Interviewer: The target is an ABM domain-containing protein from Alphaproteobacteria.

Target sequence: MTVARHYVMHAKDADGAALDNALRAIADAVRPLPGCEGVEMLRDLANERRFIFIERWTDVDAHKAAGALLDKSVIKAMMAALDGPPEGAYLDYLLR

Starting minibinder: MEELVKKLLDPANEELFLNMPDETFDELEDYIFKNKAPGELDSIPYRFVQLSEKREALKAARAQ

Computed backbone of the complex, before any changes:
């Protein structure tokens, strides 16, 4: 059953450009990985600095394995663009 | 290196990480990004990158 890895992130810069670019790079790196079913990237209409990043995985173990496959430079670029740590959770799809 | 990771999130230890030799700090980076279980500890890599940026800013200030 598909699980979501759900992140809430806030950009350091007012226009969010650095975080936007970094998340697109992560999405490109994650999308082809085993067990990834897709990625969605959303921005809060009321707060341009607030991003939601959602990865769909076949299961939690697939997501945990994927972290080791990502280049640290891509992760570091995303972390450098943040105003605070990402807020992550695993979620079930109860209605889609 | 695990003992250093345990201290990373506590602000009281910031000076330890800022004053750490480059070799030790680079070794800690390798540990955090390569030896940690994948997909976890969102606060740990975030805090490490913050400290890395502060270290670079301090080096730039000394070069002035």
């Amino acid at each position: 059953m598909t699980v979501a890895r759900h992140y809430v992130m806030h950009a350091k810069d007012a226009d969010g450009a650095a975080l936007d670019n970094a998340l697109r790079a992560i999405a490109d790196a994650v999308r082809p990985l085993p067990g990834c079913e897709g990625v969605e990237m959303l921005r809060d209409l009321a707060n341009e600095r607030r991003f939601i990043f959602i990865e769909r995985w076949t299961d939690v173990d697939a997501h945990k394995a994927a972290g080791a496959l990502l280049d640290k430079s891509v992760i570091k670029a995303m972390m450098a663009a943040l105003d605070g740590p990402p807020e992550g959770a695993y979620l079930d799809y109860l209605l889609r | 290196m695990e003992e250093l990771v345990k201290k990373l999130l506590d602000p009281a230890n910031e000076e330890l990480f800022l004053n750490m030799p480059d070799e030790t700090f680079d070794e800690l980076e390798d540990y955090i990004f390569k030896n940690k279980a994948p997909g976890e500890l969102d606060s740990i890599p975030y805090r490490f990158v913050q400290l890395s940026e502060k270290r670079e800013a301090l080096k730039a200030a000394r070069a002035q």

Designer: All structures and binding outcomes here are computed, not measured.

Interviewer: The first step is E29R/F33A. Binder E29 forms a salt bridge with target K76, and F33 rests against target K72, I75 and K76. Does the variant match, exceed or fall short of the starting design?

Designer: Its predicted binding falls far short, and no reliable pose emerges. Arginine brings positive charge toward lysines while alanine removes an aromatic ring, so either could be responsible.

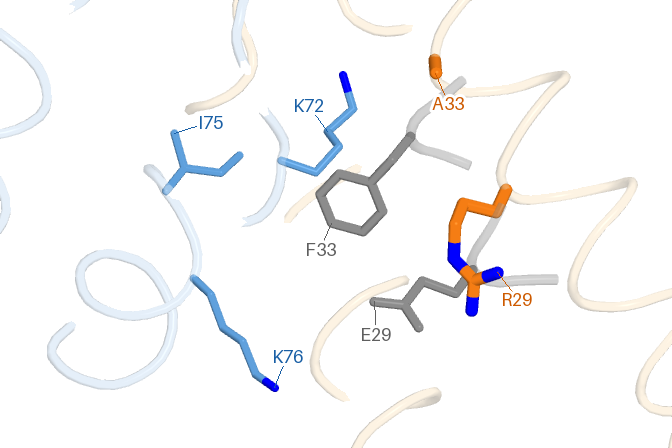
E29R/F33A beside target K72, I75 and K76, with old side chains gray, new ones orange and target residues blue. Here and below, any dashes link polar atoms that lie close in one sampled model; the description keeps to bonds found in a majority of the models.

Interviewer: E29L/D30E replaces that same glutamate and lengthens D30, which pairs with target K72. Is binding tighter?

Designer: No, it is predicted to be weaker. E30 keeps its salt bridge, but L29 only leans on target K72. Losing the charge pair with K76 probably outweighs new contacts elsewhere.

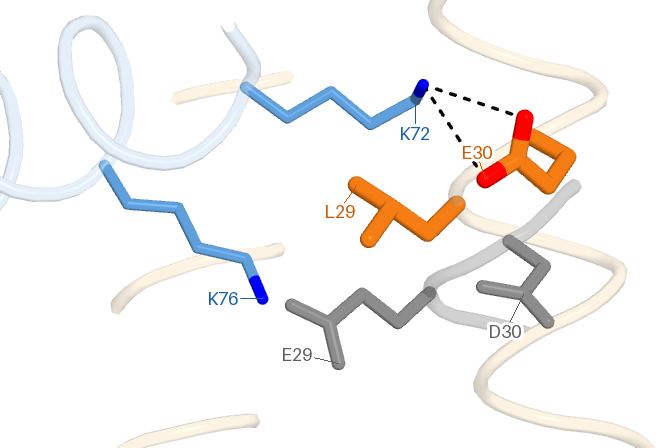
E29L/D30E with target K72 and K76.

Interviewer: What would you expect from D30E/D42L? D30 pairs with target K72, and D42, in binder helix 4, grazes target M79, P85 and P86.

Designer: Expect stronger binding, so this becomes the current lead. E30 preserves the salt bridge, and L42 settles against target Y7 and P86. Leucine plausibly suits those rings, though neither substitution is isolated.

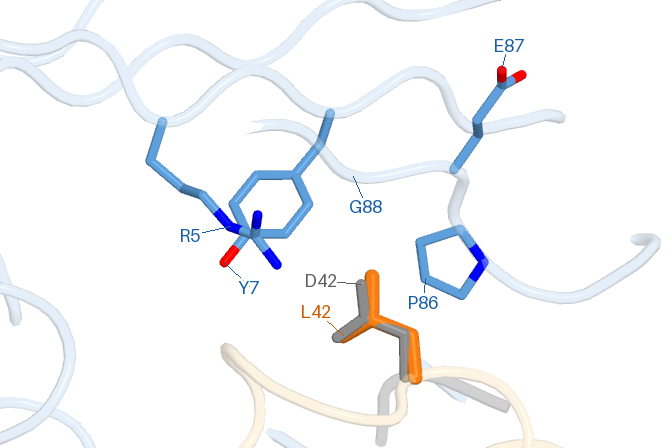
D42L with target R5, Y7 and P86.

Interviewer: E29H/E30Y replaces two helix 3 acids, both paired with target K72 and E29 also with K76. True or false: it outperforms the current lead.

Designer: False. It is predicted to do far worse, with no dependable placement. The target's lysines likely miss their negative partners.

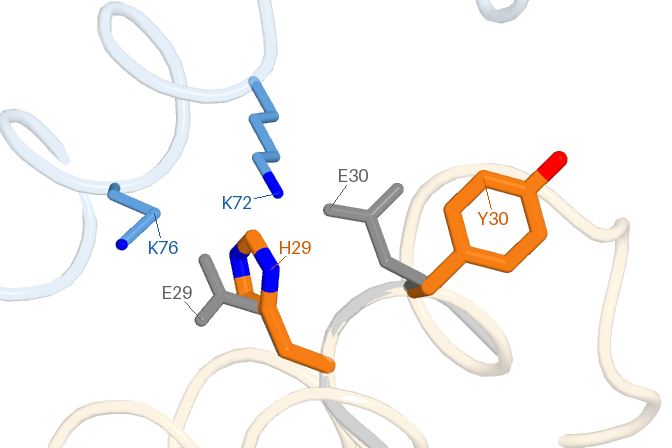
E29H/E30Y overlaid on the earlier pose, near target K72 and K76.

Interviewer: What do you anticipate from A37S/P45R? Loop residue A37 has no lasting contact, and P45 sits on target M79.

Designer: Essentially no predicted change. S37 stays unengaged and R45 only brushes target I75 and M79, a greasy surface offering its charge little.

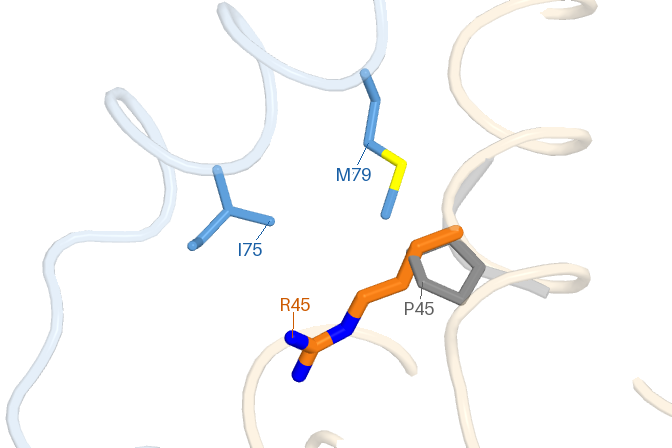
P45R with target I75 and M79.

Interviewer: Take E40Q/L42F/S43E/Y46E. E40 pairs with target K64, L42 meets Y7 and P86, and S43 skims P85. Y46 covers target M79, L82, G84 and P85, with backbone hydrogen bonds to L82 and G84. Does binding hold?

Designer: It falls far short in the prediction, and the pose is uncertain. Putting an acid where tyrosine covered nonpolar surface is a likely cost, but four substitutions share the blame.

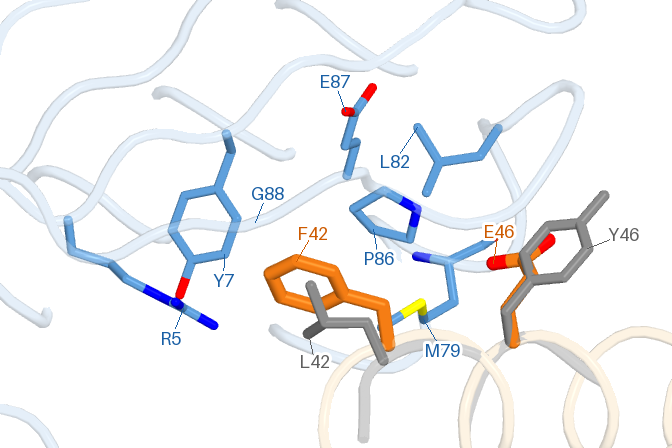
L42F and Y46E overlaid on the earlier pose, near target Y7, M79, L82 and P86.

Interviewer: Does A37Q/S43Y bind more tightly? A37 is unengaged, and S43 skims target P85.

Designer: No, computed binding is about the same. Y43 stacks on target P85, and binder Q50 gains hydrogen bonds to target K12 and the M79 backbone. The contacts don't explain why this brings no gain.

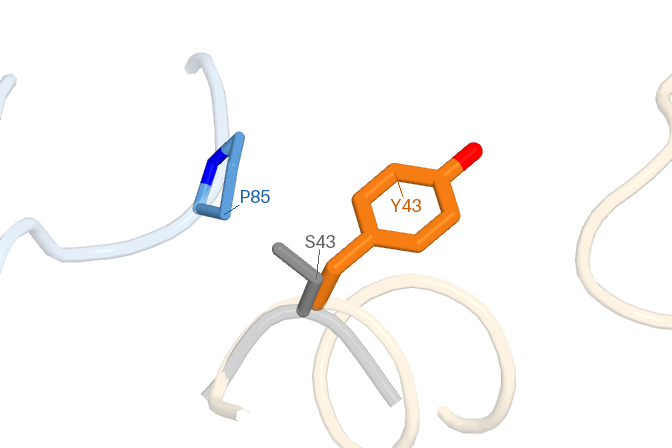
S43Y with target P85.

Interviewer: What about F33D/E40W? F33 lies across target K72, I75 and K76, and E40 pairs with target K64.

Designer: Expect much weaker binding. D33 pairs with target K72, but binder E29 loses that partner and W40 finds none. A new salt bridge apparently cannot make up for losing both the ring and the glutamate.

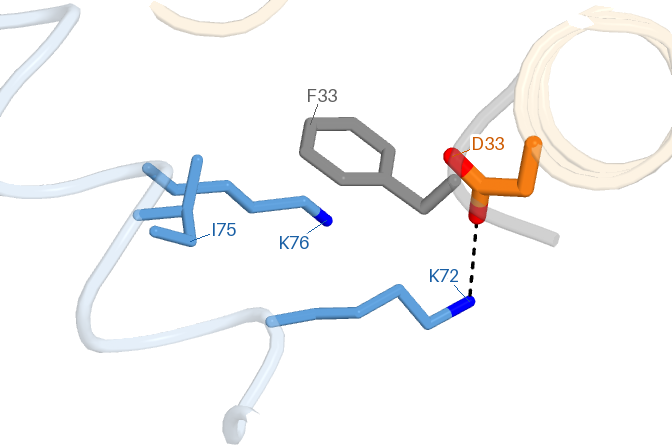
F33D with target K72, I75 and K76.

Interviewer: In the binder's loop, P38 grazes target R5 and G67, and the G39 backbone hydrogen-bonds to R5. True or false: P38L/G39S beats the current lead.

Designer: False, they are predicted to tie. Neither new residue holds a contact, suggesting the old ones contribute little here.

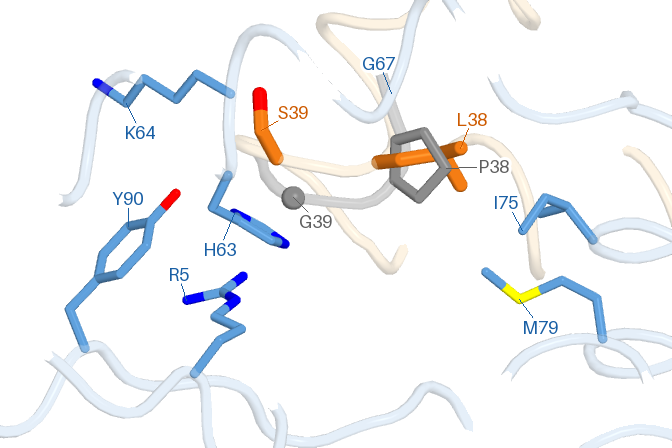
P38L/G39S with target R5, H63, K64 and G67.

Interviewer: And if P38Q/G39W replaces those same contacts with target R5 and G67?

Designer: I anticipate essentially no change. Q38 makes no lasting contact, and W39 just brushes target R5 and I75. The loop seems to accommodate bulk without using it.

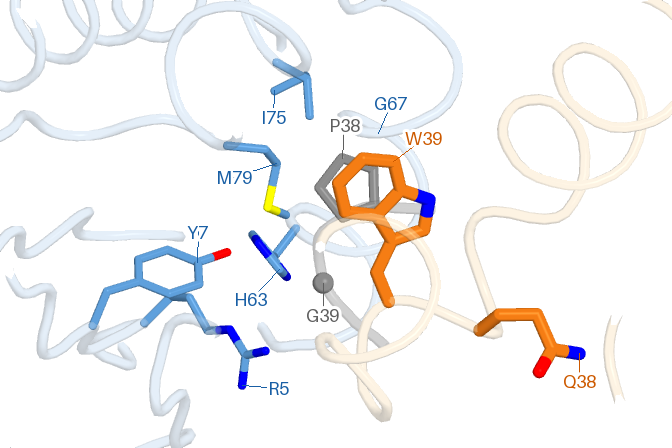
P38Q/G39W with target R5, G67 and I75.

Interviewer: Consider E30D/K36F/L42D/P45I. E30 pairs with target K72, K36 is unengaged, L42 meets target Y7 and P86, and P45 touches M79. Where does it land?

Designer: It retains the current lead's predicted binding. D30 and I45 keep their partners, and F36 finds none. D42 touches target P86 and forms a salt bridge with R5, while binder Q50 gains hydrogen bonds again. These may offset the lost leucine, which is evidently not essential.

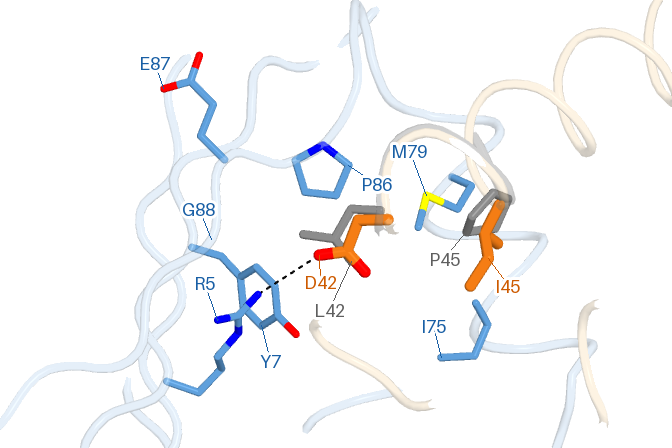
L42D and P45I with target R5, Y7, M79 and P86.

Interviewer: Is E30D/F33Y/Y46K/V49H tighter? E30 and F33 face the target's K72 region, Y46 covers its M79-to-P85 stretch, and V49 nestles against its K76, M79 and A80.

Designer: No, predicted binding is far weaker, without a trustworthy pose. Three packing residues become more polar at once, which probably suits those surfaces poorly.

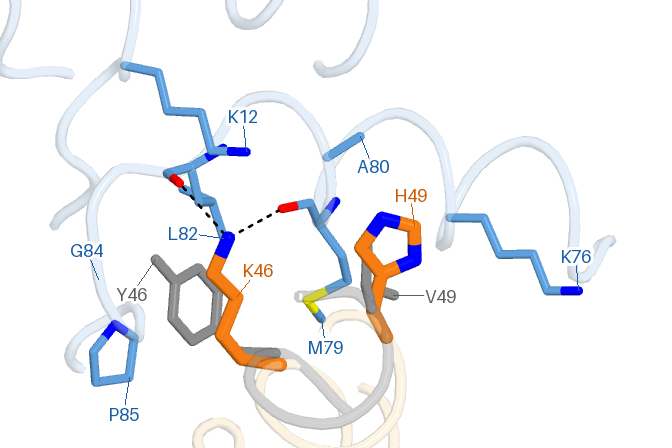
Y46K and V49H with target K76, M79, A80, L82 and P85.

Interviewer: What do you expect from P11E/A12K/A37N/S43R? The first three are loop residues without lasting contacts, and S43 skims target P85.

Designer: Probably stronger binding, and it becomes the current lead. N37 hydrogen-bonds to the backbone of target K64, and R43 lies on P85. Binder G39 and E40 gain contacts with target Y7 and K64, while binder E11 and K12 stay unengaged. A better anchored loop may be the reason, though no substitution is isolated.

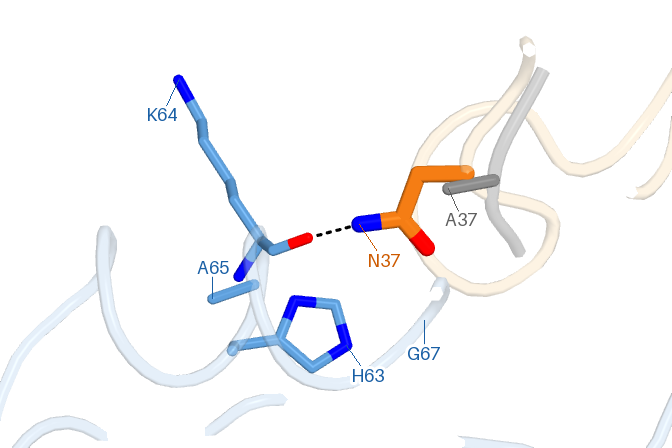
A37N with target H63, K64, A65 and G67.

Interviewer: E30 pairs with target K72, and L42 rests on target Y7 and P86. True or false: E30M/L42M outperforms the current lead.

Designer: False, it is modelled as far worse. M30 merely grazes target K72, M42 trades Y7 for M79, and the loop's newly gained contacts vanish. Both the missing charge and the loosened loop could matter.

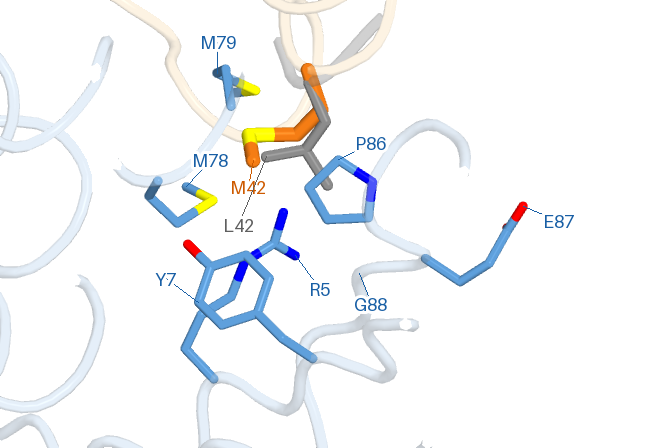
L42M with target Y7, M79 and P86.

Interviewer: What do you anticipate from L41D/P45F? Loop residue L41 has no lasting contact, and P45 sits on target M79.

Designer: A large predicted improvement, making this the current lead. F45 takes over target M79 from binder Y46, while D41 stays unengaged. Binder E40 gives up its salt bridge with target K64 and hydrogen-bonds to Y90. An aromatic ring may suit methionine better than proline, arginine or isoleucine does, but D41 could also help by reshaping the loop.

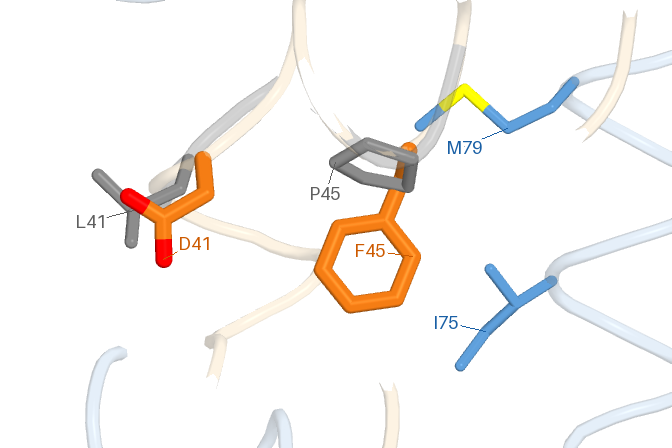
L41D/P45F with target I75 and M79.

Interviewer: In Y46G/V49Y, Y46 starts against target L82, G84 and P85, and V49 against K76, M79 and A80. Does binding exceed, match or trail the current lead's?

Designer: It trails by far in the prediction. G46 scarcely reaches the target, Y49 misses target A80, and binder E29, F33 and R43 each lose a contact. Glycine likely leaves a gap, and tyrosine may crowd valine's spot.

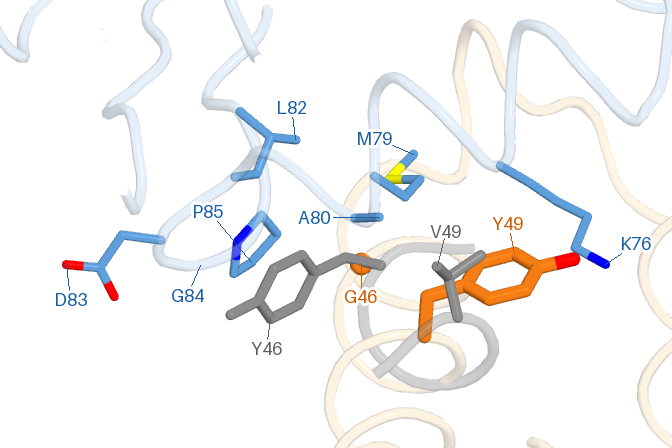
Y46G/V49Y with target K76, M79, A80, L82, G84 and P85.

Interviewer: Does L42K/Q50L bind more tightly? L42 rests on target Y7 and P86, and Q50 now hydrogen-bonds to target K12 and the M79 backbone.

Designer: No, predicted binding is weaker. Binder K42 still packs there but brings its positive charge near target R5, and L50 loses both hydrogen bonds. Either could account for the decline.

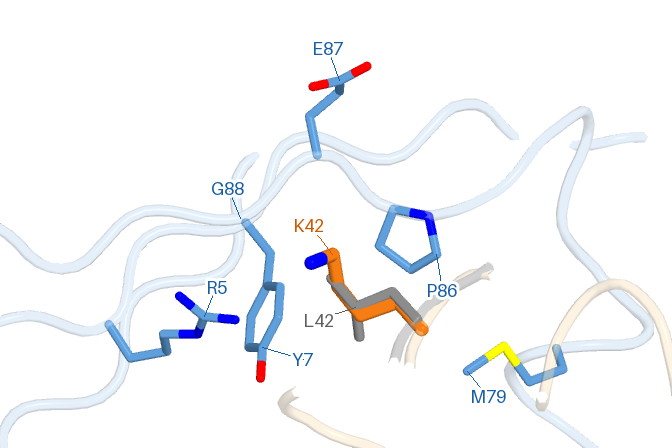
L42K with target R5, Y7, P86 and E87.

Interviewer: Which design is best overall?

Designer: The one carrying P11E/A12K/D30E/A37N/L41D/D42L/S43R/P45F. Its predicted binding is far better than the starting design's, with a confidently modelled interface.

Its sequence is: MEELVKKLLDEKNEELFLNMPDETFDELEEYIFKNKNPGEDLRIFYRFVQLSEKREALKAARAQ

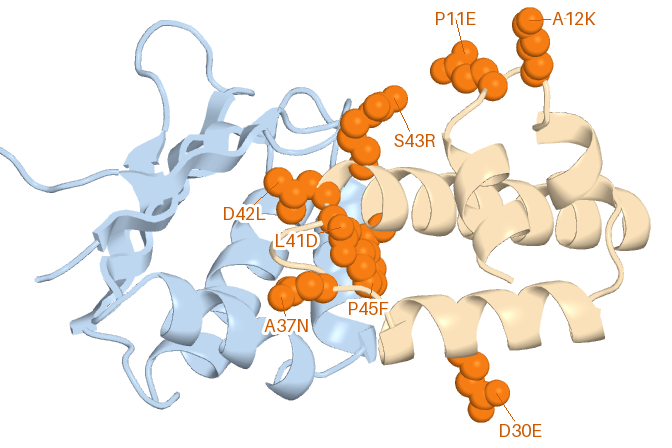
The final complex, with the target pale blue, the binder pale orange and side chains differing from the start as orange spheres.

Interviewer: What does this target want from a binder?

Designer: The predictions favor acids facing its K72 and K76, especially binder E29, with either aspartate or glutamate at 30. They favor nonpolar packing alongside: binder F33 over target I75, F45 on M79, a compact V49 by A80, and Y46 against L82 through P85, hydrogen-bonded to the backbone.

Around that core, they favor leucine at binder 42 against target Y7 and P86, though aspartate can work, and polar N37, E40 and Q50 reaching target K64, Y90 and K12 respectively. Binder positions 38 and 39 appear tolerant.

They disfavor removing the helix 3 acids, placing positive charge near target R5 or that lysine pair, and replacing binder F33 or Y46 with small or charged residues. Since substitutions always come in groups, each single-position preference remains an inference.